# Binding around a strand phenylalanine of an AbiEii/AbiGii family toxin

A phenylalanine on one of the target's strands gives a binder two things to recognize: an aromatic ring to rest against and a backbone open to hydrogen bonding. The target is a nucleotidyl transferase of the AbiEii/AbiGii toxin family, and the design is a helical minibinder of 93 residues. All structures and binding effects described here are computed predictions, not laboratory measurements.

Target sequence: MPVTIPIKNKLKKKAQKDLAVAQDLVVIEMYNSFPKTVIHGGTCIWRCYGGNRFSEDIDVYLPENLKKSKKLKGFIQSLERIGFQTEKFKETENSIFAKFSYQGAIVSFEAVFKDIENFATKPFEMADGTFINVYTFEPEELIREKVAAYKKRRKVRDIYDIFFLLNFANDKNAIKSCLKGFFEDFHDPIDQKDLKALIITGAIPQMNEMVEAIKRWEK

Starting binder: ETFLEREKKAYKTVERLIEKYPENPEKALVDEYKKLSPEEKDIFGVQAVSYFVKHPVKNAEEIIKALKKKAGKEQRKLIQYYLKRYKRIQRER

This is the structural model for those sequences.
């Protein structure tokens, strides 16, 4: 028997299992096409940090020199060759929003064109429990992004992600800087009840537990 | 060679070395690691962790720490992450 339980076996719904497999394929083809891609957001926290909440989107930074590049079409074609269909593809001046379907699963692919210098190599856990190397952020930068996201949209997942990522934080001064002002004019999430549906395994923390834990890092 | 083929090749090398030295694979894994380029070290290190989380390996934490001692500055950060990730996975069992 395996020593650990693969992501695929931890997920309870077939749709989630199928989406996780489709996400793996998108990530693999993405790195074949764009080796300098930086993954961030909730799927990075889930797959690179062993997070306990499900995440649907693949959020990435692509180098700026790929704007309007024919390599974007090459990436789409490589996905189509392995069985994906492109359901949506929209390129703006600085971003891509796309949806790719594979055997009934729909993967949202969200890219921003931005040259990233502060990335790190981290193992990304695939649905079958094996790993590949990806580029992503250290916890401090992911927390900074989640602080900004929460201020804008007040989603409980952003509080949960900050709370979870603090378990990996190494630089206390960087964390204090990320959290500066976070609790000024603080408002509760608009969707607190949704957290339960997102948690794959483990206990569902209460809002006050998460806030108290985050406040301890502010001091 | 595709991105995935490189990762799978490294996993097979890790597997072969552990199967050859099942009682004490540390020296074999460290010796292989030492001769790799920086990029190859990253791939090998990830695949060693991938193996350790799928199979019981005696002294896996000690092996990860031994790889850390042979790593350059950037690889040491990655290996520290391997150790944290491995420990977290073991606690979730």
């Amino acid at each position: 028997m395996p020593v650990t339980i693969p992501i695929k076996n931890k997920l309870k719904k077939k749709a989630q299992k199928d989406l996780a497999v489709a996400q793996d394929l998108v990530v693999i083809e993405m790195y074949n096409s764009f080796p300098k891609t930086v993954i961030h957001g909730g799927t990075c926290i889930w797959r690179c940090y062993g997070g306990n909440r499900f995440s649907e989107d693949i959020d990435v930074y692509l180098p700026e020199n790929l704007k309007k590049s024919k390599k974007l079409k090459g990436f789409i074609q490589s996905l189509e060759r392995i069985g994906f269909q492109t359901e949506k593809f929209k390129e703006t001046e600085n971003s891509i929003f796309a949806k790719f379907s594979y055997q009934g699963a729909i993967v949202s692919f969200e890219a921003v064109f931005k040259d990233i210098e502060n990335f790190a190599t981290k193992p990304f856990e695939m649905a079958d429990g094996t790993f590949i190397n990806v580029y992503t952020f250290e916890p401090e930068e992911l927390i900074r992004e989640k602080v900004a996201a929460y201020k804008k949209r007040r989603k409980v997942r952003d509080i949960y992600d900050i709370f979870f990522l603090l378990n990996f934080a190494n630089d206390k001064n960087a964390i204090k800087s990320c959290l500066k002002g976070f609790f000024e004019d603080f408002h509760d999430p608009i969707d607190q009840k949704d957290l339960k549906a997102l948690i794959i395994t483990g206990a569902i923390p209460q809002m006050n537990e998460m806030v108290e834990a985050i406040k301890r890092w502010e001091k | 060679e595709t991105f995935l083929e490189r990762e799978k090749k490294a996993y097979k090398t890790v597997e072969r070395l552990i199967e050859k030295y099942p009682e004490n694979p540390e020296k074999a894994l460290v010796d292989e690691y030492k001769k790799l380029s920086p990029e190859e070290k990253d791939i090998f290190g990830v695949q060693a962790v991938s193996y350790f989380v799928k199979h019981p390996v005696k002294n896996a934490e000690e092996i990860i720490k031994a790889l850390k001692k042979k790593a350059g500055k950037e690889q040491r950060k990655l290996i520290q992450y391997y150790l944290k990730r491995y420990k977290r996975i073991q606690r979730e069992r």

The phenylalanine is target F131. Binder helix 3 lies against its strand, helix 1 covers target I28, Y31 and I132, and helix 5 reaches from target T121 to K10. Each step edits the reference, the best binder so far, which is initially the starting design.

## Helix 1 and the other starting contacts

Step 1 changes E to A at position 7 and R to H at position 93, and predicted engagement with the target fades sharply. Binder E7 lies against target I132, while R93 touches target V3 and T4 and bonds to the V3 backbone. Shorter side chains may lose that reach, but the variant cannot be placed reliably enough to tell.

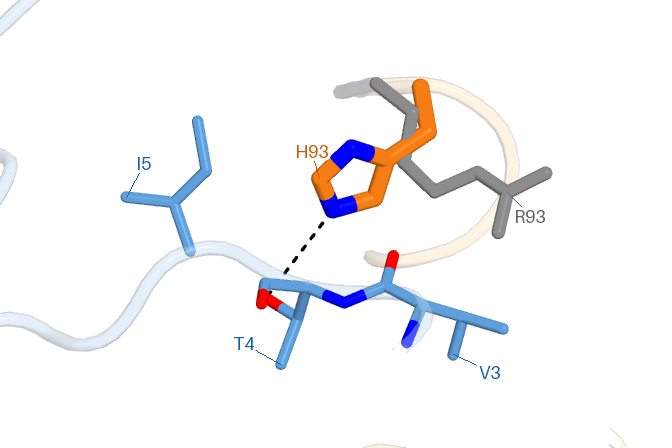
R to H at position 93, with the old side chain gray, the new one orange, and target V3, T4 and I5 blue. The close-ups each come from a single predicted structure, whose polar contacts are dashed; the text counts only contacts that most of the models share.

With F to M at position 3, K to R at position 54 and L to I at position 78 in step 2, the complex is expected to form far less readily. In the reference, binder F3 meets target Y31 and I132, K54 meets target T130, and L78 meets target T121. Each edit looks conservative, and without a dependable new structure none can be singled out.

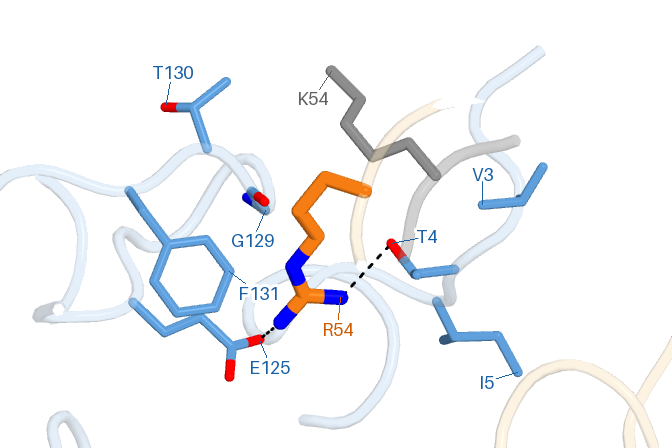
K to R at position 54, near target G129, T130 and F131.

The step 3 sequence, with F to N at position 3, Y to R at position 82 and E to D at position 92, is predicted to bind far more loosely. Its placement is uncertain. Plausibly it suffers from losing rings that cover target Y31, I132 and P123, or from shortening the acid paired with target K10.

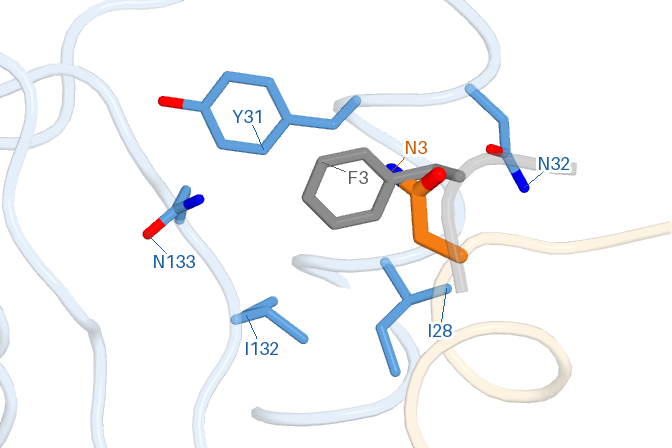
F to N at position 3, near target Y31, N32 and I132.

Under F to L at position 3 and P to L at position 56 in step 4, computed affinity goes down. No clear binding arrangement emerges. Leucine keeps position 3 hydrophobic but lacks a flat ring to set against target Y31, and the second edit removes a loop proline that rests on target V3. Either could matter.

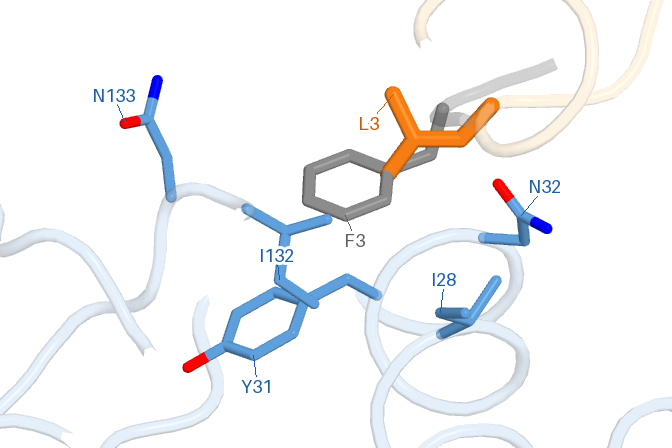
F to L at position 3, near target I28, Y31 and I132.

Step 5 pairs F to N at position 3 with R to K at position 85, and modelled binding is severely impaired. Binder R85 forms a salt bridge with target E125 and lies against target F131. Lysine keeps the charge without the flat guanidinium group, but the new contacts are unresolved, and the loss of binder F3 could suffice by itself.

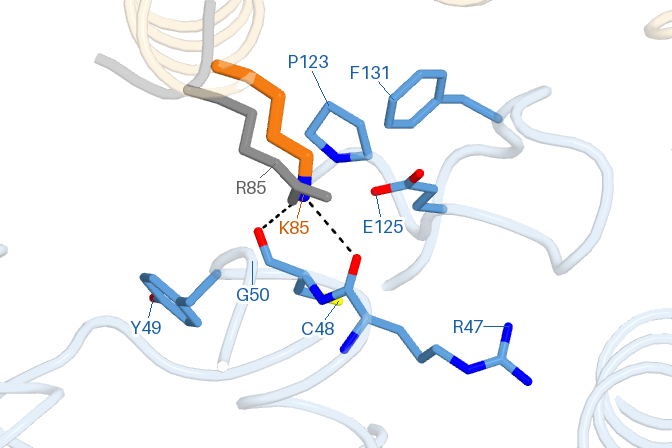
R to K at position 85, near target E125 and F131.

Step 6, D to Q at position 42 with P to F at position 56, gives a binder predicted to be looser than the reference. Binder D42 bonds to target N133 through its backbone, which glutamine could also do. Suspicion therefore falls on replacing the proline beside target V3, although the variant has no trustworthy geometry to confirm it.

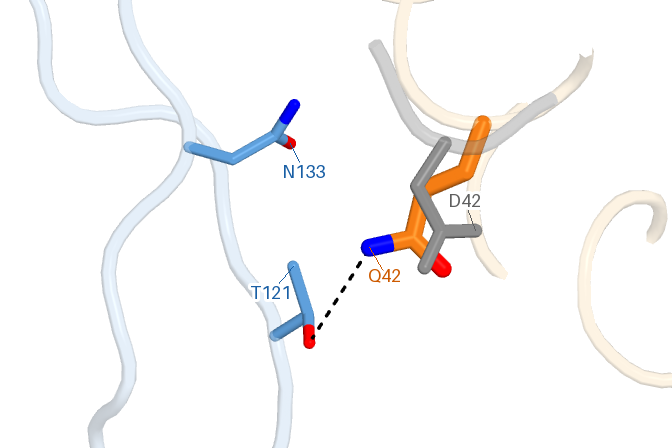
D to Q at position 42, near target T121 and N133.

## Along the target's strands

In step 7, with L to Y at position 4 and Y to Q at position 81, predicted engagement intensifies greatly. Both edits pass into the new reference. Binder Y4 keeps the leucine's contact with target I28 and adds a bond from its backbone to target N32.

At position 81, the tyrosine's bonds to the backbone of target C48 and Y49 give way to glutamine bonds with target K122 and the T121 backbone, while contact with target P123 persists. Binder Y82 also gains a bond to target N133, though some packing elsewhere disappears, including binder R88 against target F164. A slim, flexible amide may suit this strand better than a bulky ring, but the two edits cannot be credited separately.

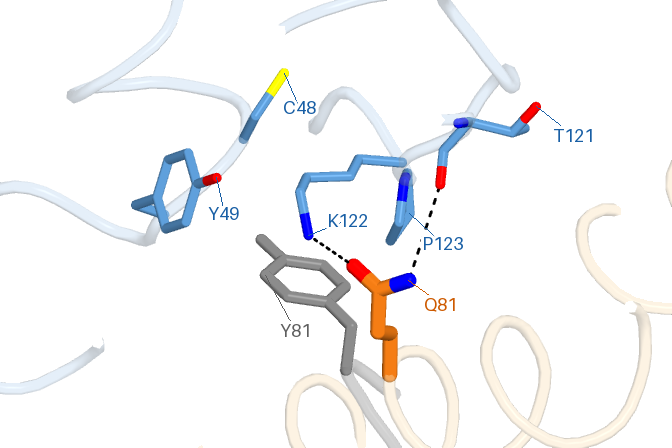
Y to Q at position 81, near target Y49, T121, K122 and P123.

When step 8 changes T to A at position 2, V to R at position 49 and E to S at position 92, the complex is expected to form much less readily. The original residues meet target N32, F131 and K10, respectively. A long, charged arginine may fit poorly where valine touches the ring, and serine cannot keep a salt bridge, but the variant's position on the target is undetermined.

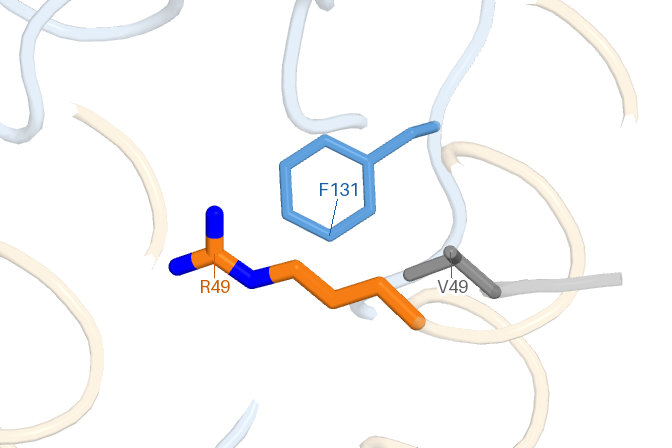
V to R at position 49, beside target F131.

The step 9 sequence contains F to Y at position 3, Q to R at position 47 and K to L at position 54, and is modelled as binding far more loosely. Its contacts cannot be assigned with confidence. The edits add a hydroxyl to the ring beside target Y31 and I132, replace an amide bonded to the target F131 backbone, and alter the side chain against target T130.

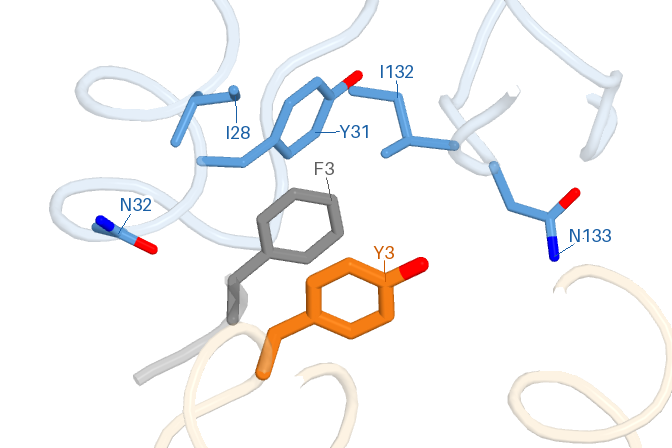
F to Y at position 3, with the variant laid onto the earlier design's pose near target Y31, N32 and I132.

Under Q to S at position 47 and R to Y at position 88 in step 10, predicted affinity drops steeply. Binder R88 only grazes target Y49, whereas Q47 bonds to the target F131 backbone. Serine may be too short to make that bond, an inference without a reliable structure behind it.

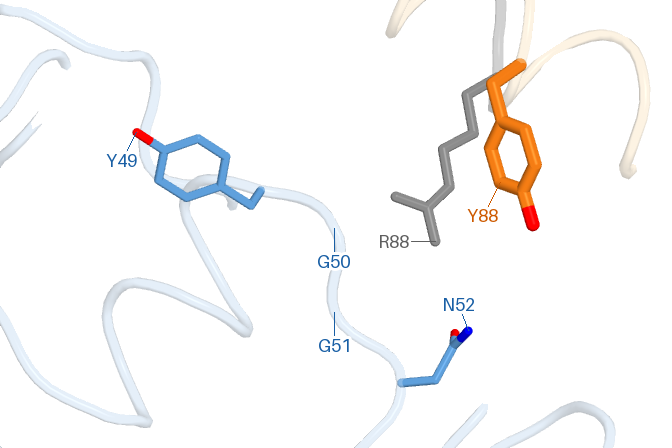
R to Y at position 88, with the variant overlaid on the earlier design's pose near target Y49 and G50.

Step 11 changes E to Y at position 7, V to I at position 53 and K to Q at position 87, and computed binding is greatly improved. The variant becomes the reference. Binder Y7 keeps the glutamate's contact with target I132 and adds a bond to the target N133 backbone. Binder Y4 now also covers target M126 and I132, giving up its bond to N32.

Binder I53 rests on target F131 as valine does, with one more carbon, while binder V46 and V49 lose touch with target I132 and F131, respectively. Position 87 has no lasting contact in either form. Better hydrophobic coverage is a reasonable explanation, since tyrosine can both shield an isoleucine and bond to nearby backbone, but no edit is isolated.

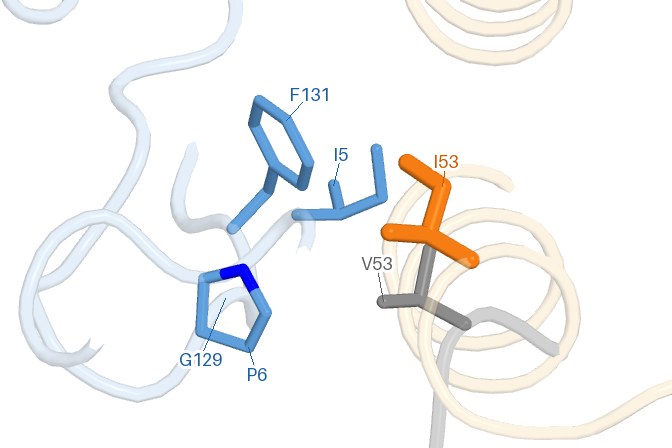
V to I at position 53, near target I5, P6, G129 and F131.

## The rim and the binder's C-terminal end

With I to R at position 43 and R to D at position 93 in step 12, predicted engagement remains about steady, and the reference stays. Either residue at position 43 merely brushes target N133. Position 93 trades contacts with target P2 and I5 for packing and a hydrogen bond at target T4. Binder E92 loses its salt bridge to target K10, and binder I89 leaves target F131, suggesting that neither contact is essential.

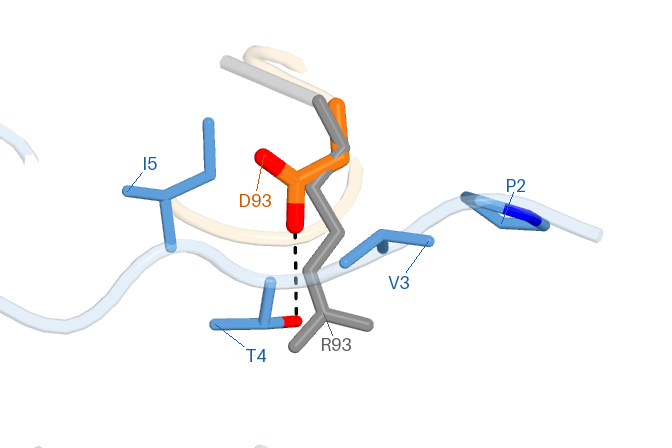
R to D at position 93, near target P2, V3, T4 and I5.

After K to L at position 34 and P to G at position 56 in step 13, the complex is expected to form about as readily, and neither edit is kept. Neither position holds a steady contact before or after, and binder K54 parts from target T130 without evident cost. Any role for the proline in the starting design seems not to extend to this reference.

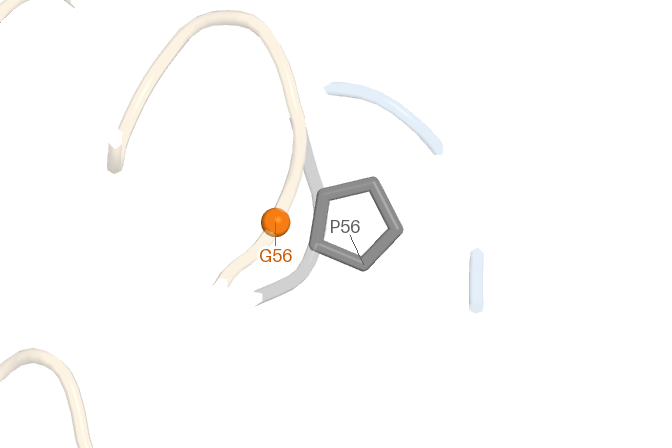
P to G at position 56, with no target residue close enough to be drawn.

The step 14 sequence, with I to D at position 43, R to N at position 85 and R to Y at position 93, is predicted to bind more loosely. Binder N85 still touches target F131 but lacks the arginine's salt bridge to target E125 and its bonds to the backbone of target R47 and C48. Binder D43 loses a marginal contact, and Y93 lies on target P2, V3 and I5.

Losing the long, positive side chain at position 85 is the likeliest cause, since the other positions tolerate different edits in step 12. However, contacts also shift elsewhere, with binder Y4 leaving target M126 and I132.

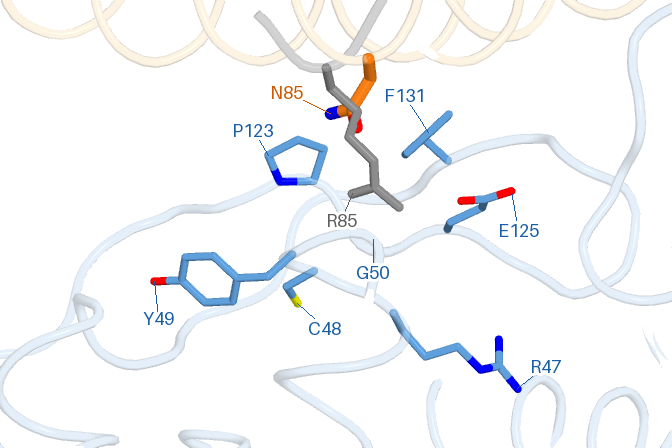
R to N at position 85, near target R47, C48, E125 and F131.

Under P to G at position 38 and Q to M at position 90 in step 15, computed affinity holds roughly steady, and the reference is retained. Neither original residue consistently touches the target, nor does the glycine. The methionine only skims target P2 and T4, probably burying too little surface to matter.

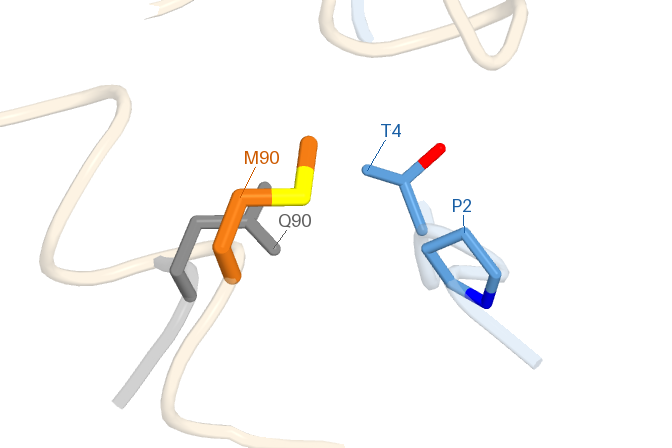
Q to M at position 90, near target P2 and T4.

## Around target F131 and I132

Step 16 changes Y to E at position 7 and I to L at position 53, and modelled binding is heavily impaired. Binder E7 still touches target I132 but lacks the bond to the target N133 backbone, and binder Y4 loses I132. Binder L53 stays on target F131 and gains backbone bonds with target T4. This partial reversal of step 11 points toward the tyrosine, although leucine's different branching may also contribute.

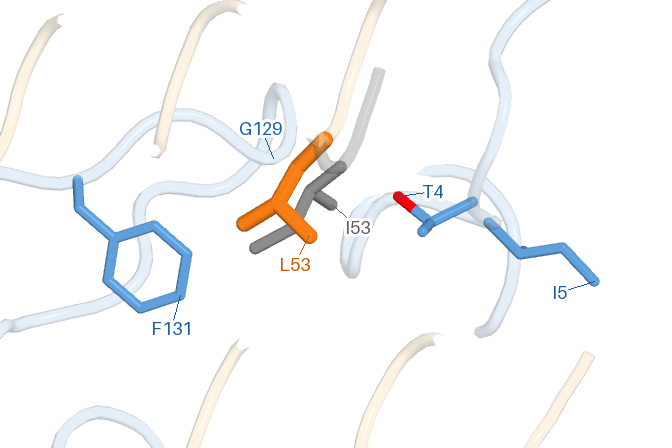
I to L at position 53, near target T4, I5, G129 and F131.

Step 17, with Y to F at position 11, D to G at position 42 and S to G at position 50, gives a binder predicted to be far looser than the reference. Position 11 remains marginal at target T130, and binder G42 keeps the backbone bond to target N133. Binder G50, however, loses the serine's contact with target T130 and its bond to the target F131 backbone. That loss may explain the result, as may the tendency of two added glycines to destabilize helix 3.

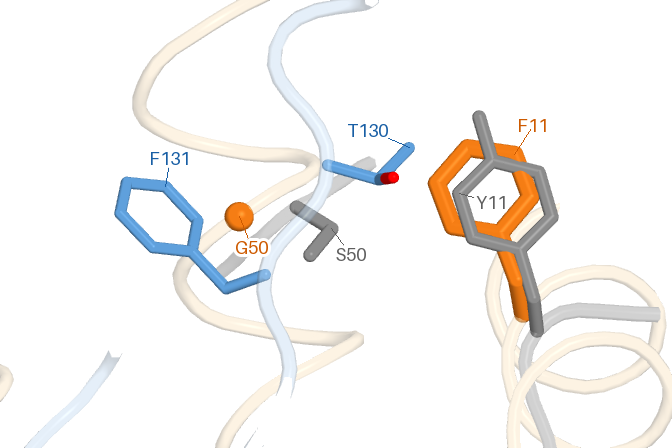
S to G at position 50 and Y to F at position 11, near target T130 and F131.

## The whole interface

The best design is the reference from step 11, predicted to bind far better than the start and with a confidently modelled interface. It carries Y4 and Q81 from step 7, together with Y7, I53 and Q87.

Final binder: ETFYERYKKAYKTVERLIEKYPENPEKALVDEYKKLSPEEKDIFGVQAVSYFIKHPVKNAEEIIKALKKKAGKEQRKLIQQYLKRYQRIQRER

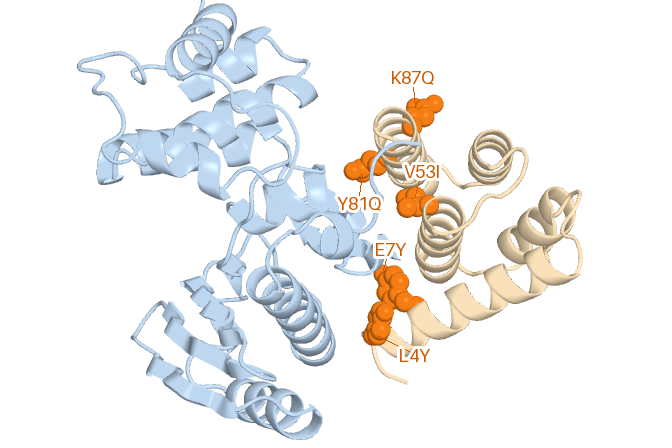
The final complex, with the target pale blue, the binder pale orange and side chains that differ from the start as orange spheres.

The predictions favor a binder that recognizes both the ring and the backbone of target F131. Aliphatic residues at binder positions 46 and 53 cover it, while Q47 and S50 supply hydrogen bonds. Aromatic residues at binder positions 3, 4 and 7 cover the patch around target I132. On helix 5, the favored set is an amide at position 81 for target T121 and K122, a tyrosine at 82 for target P123 and N133, and an arginine at 85 for target E125 and nearby backbone.

Because the edits come in groups, these preferences remain inferences. The predictions disfavor variants that replace binder F3, Y7, Q47 or R85, put arginine at position 49, or put glycines at positions 42 and 50. They show little to gain from the edits tried at peripheral positions 34, 38, 43, 56, 90 and 93.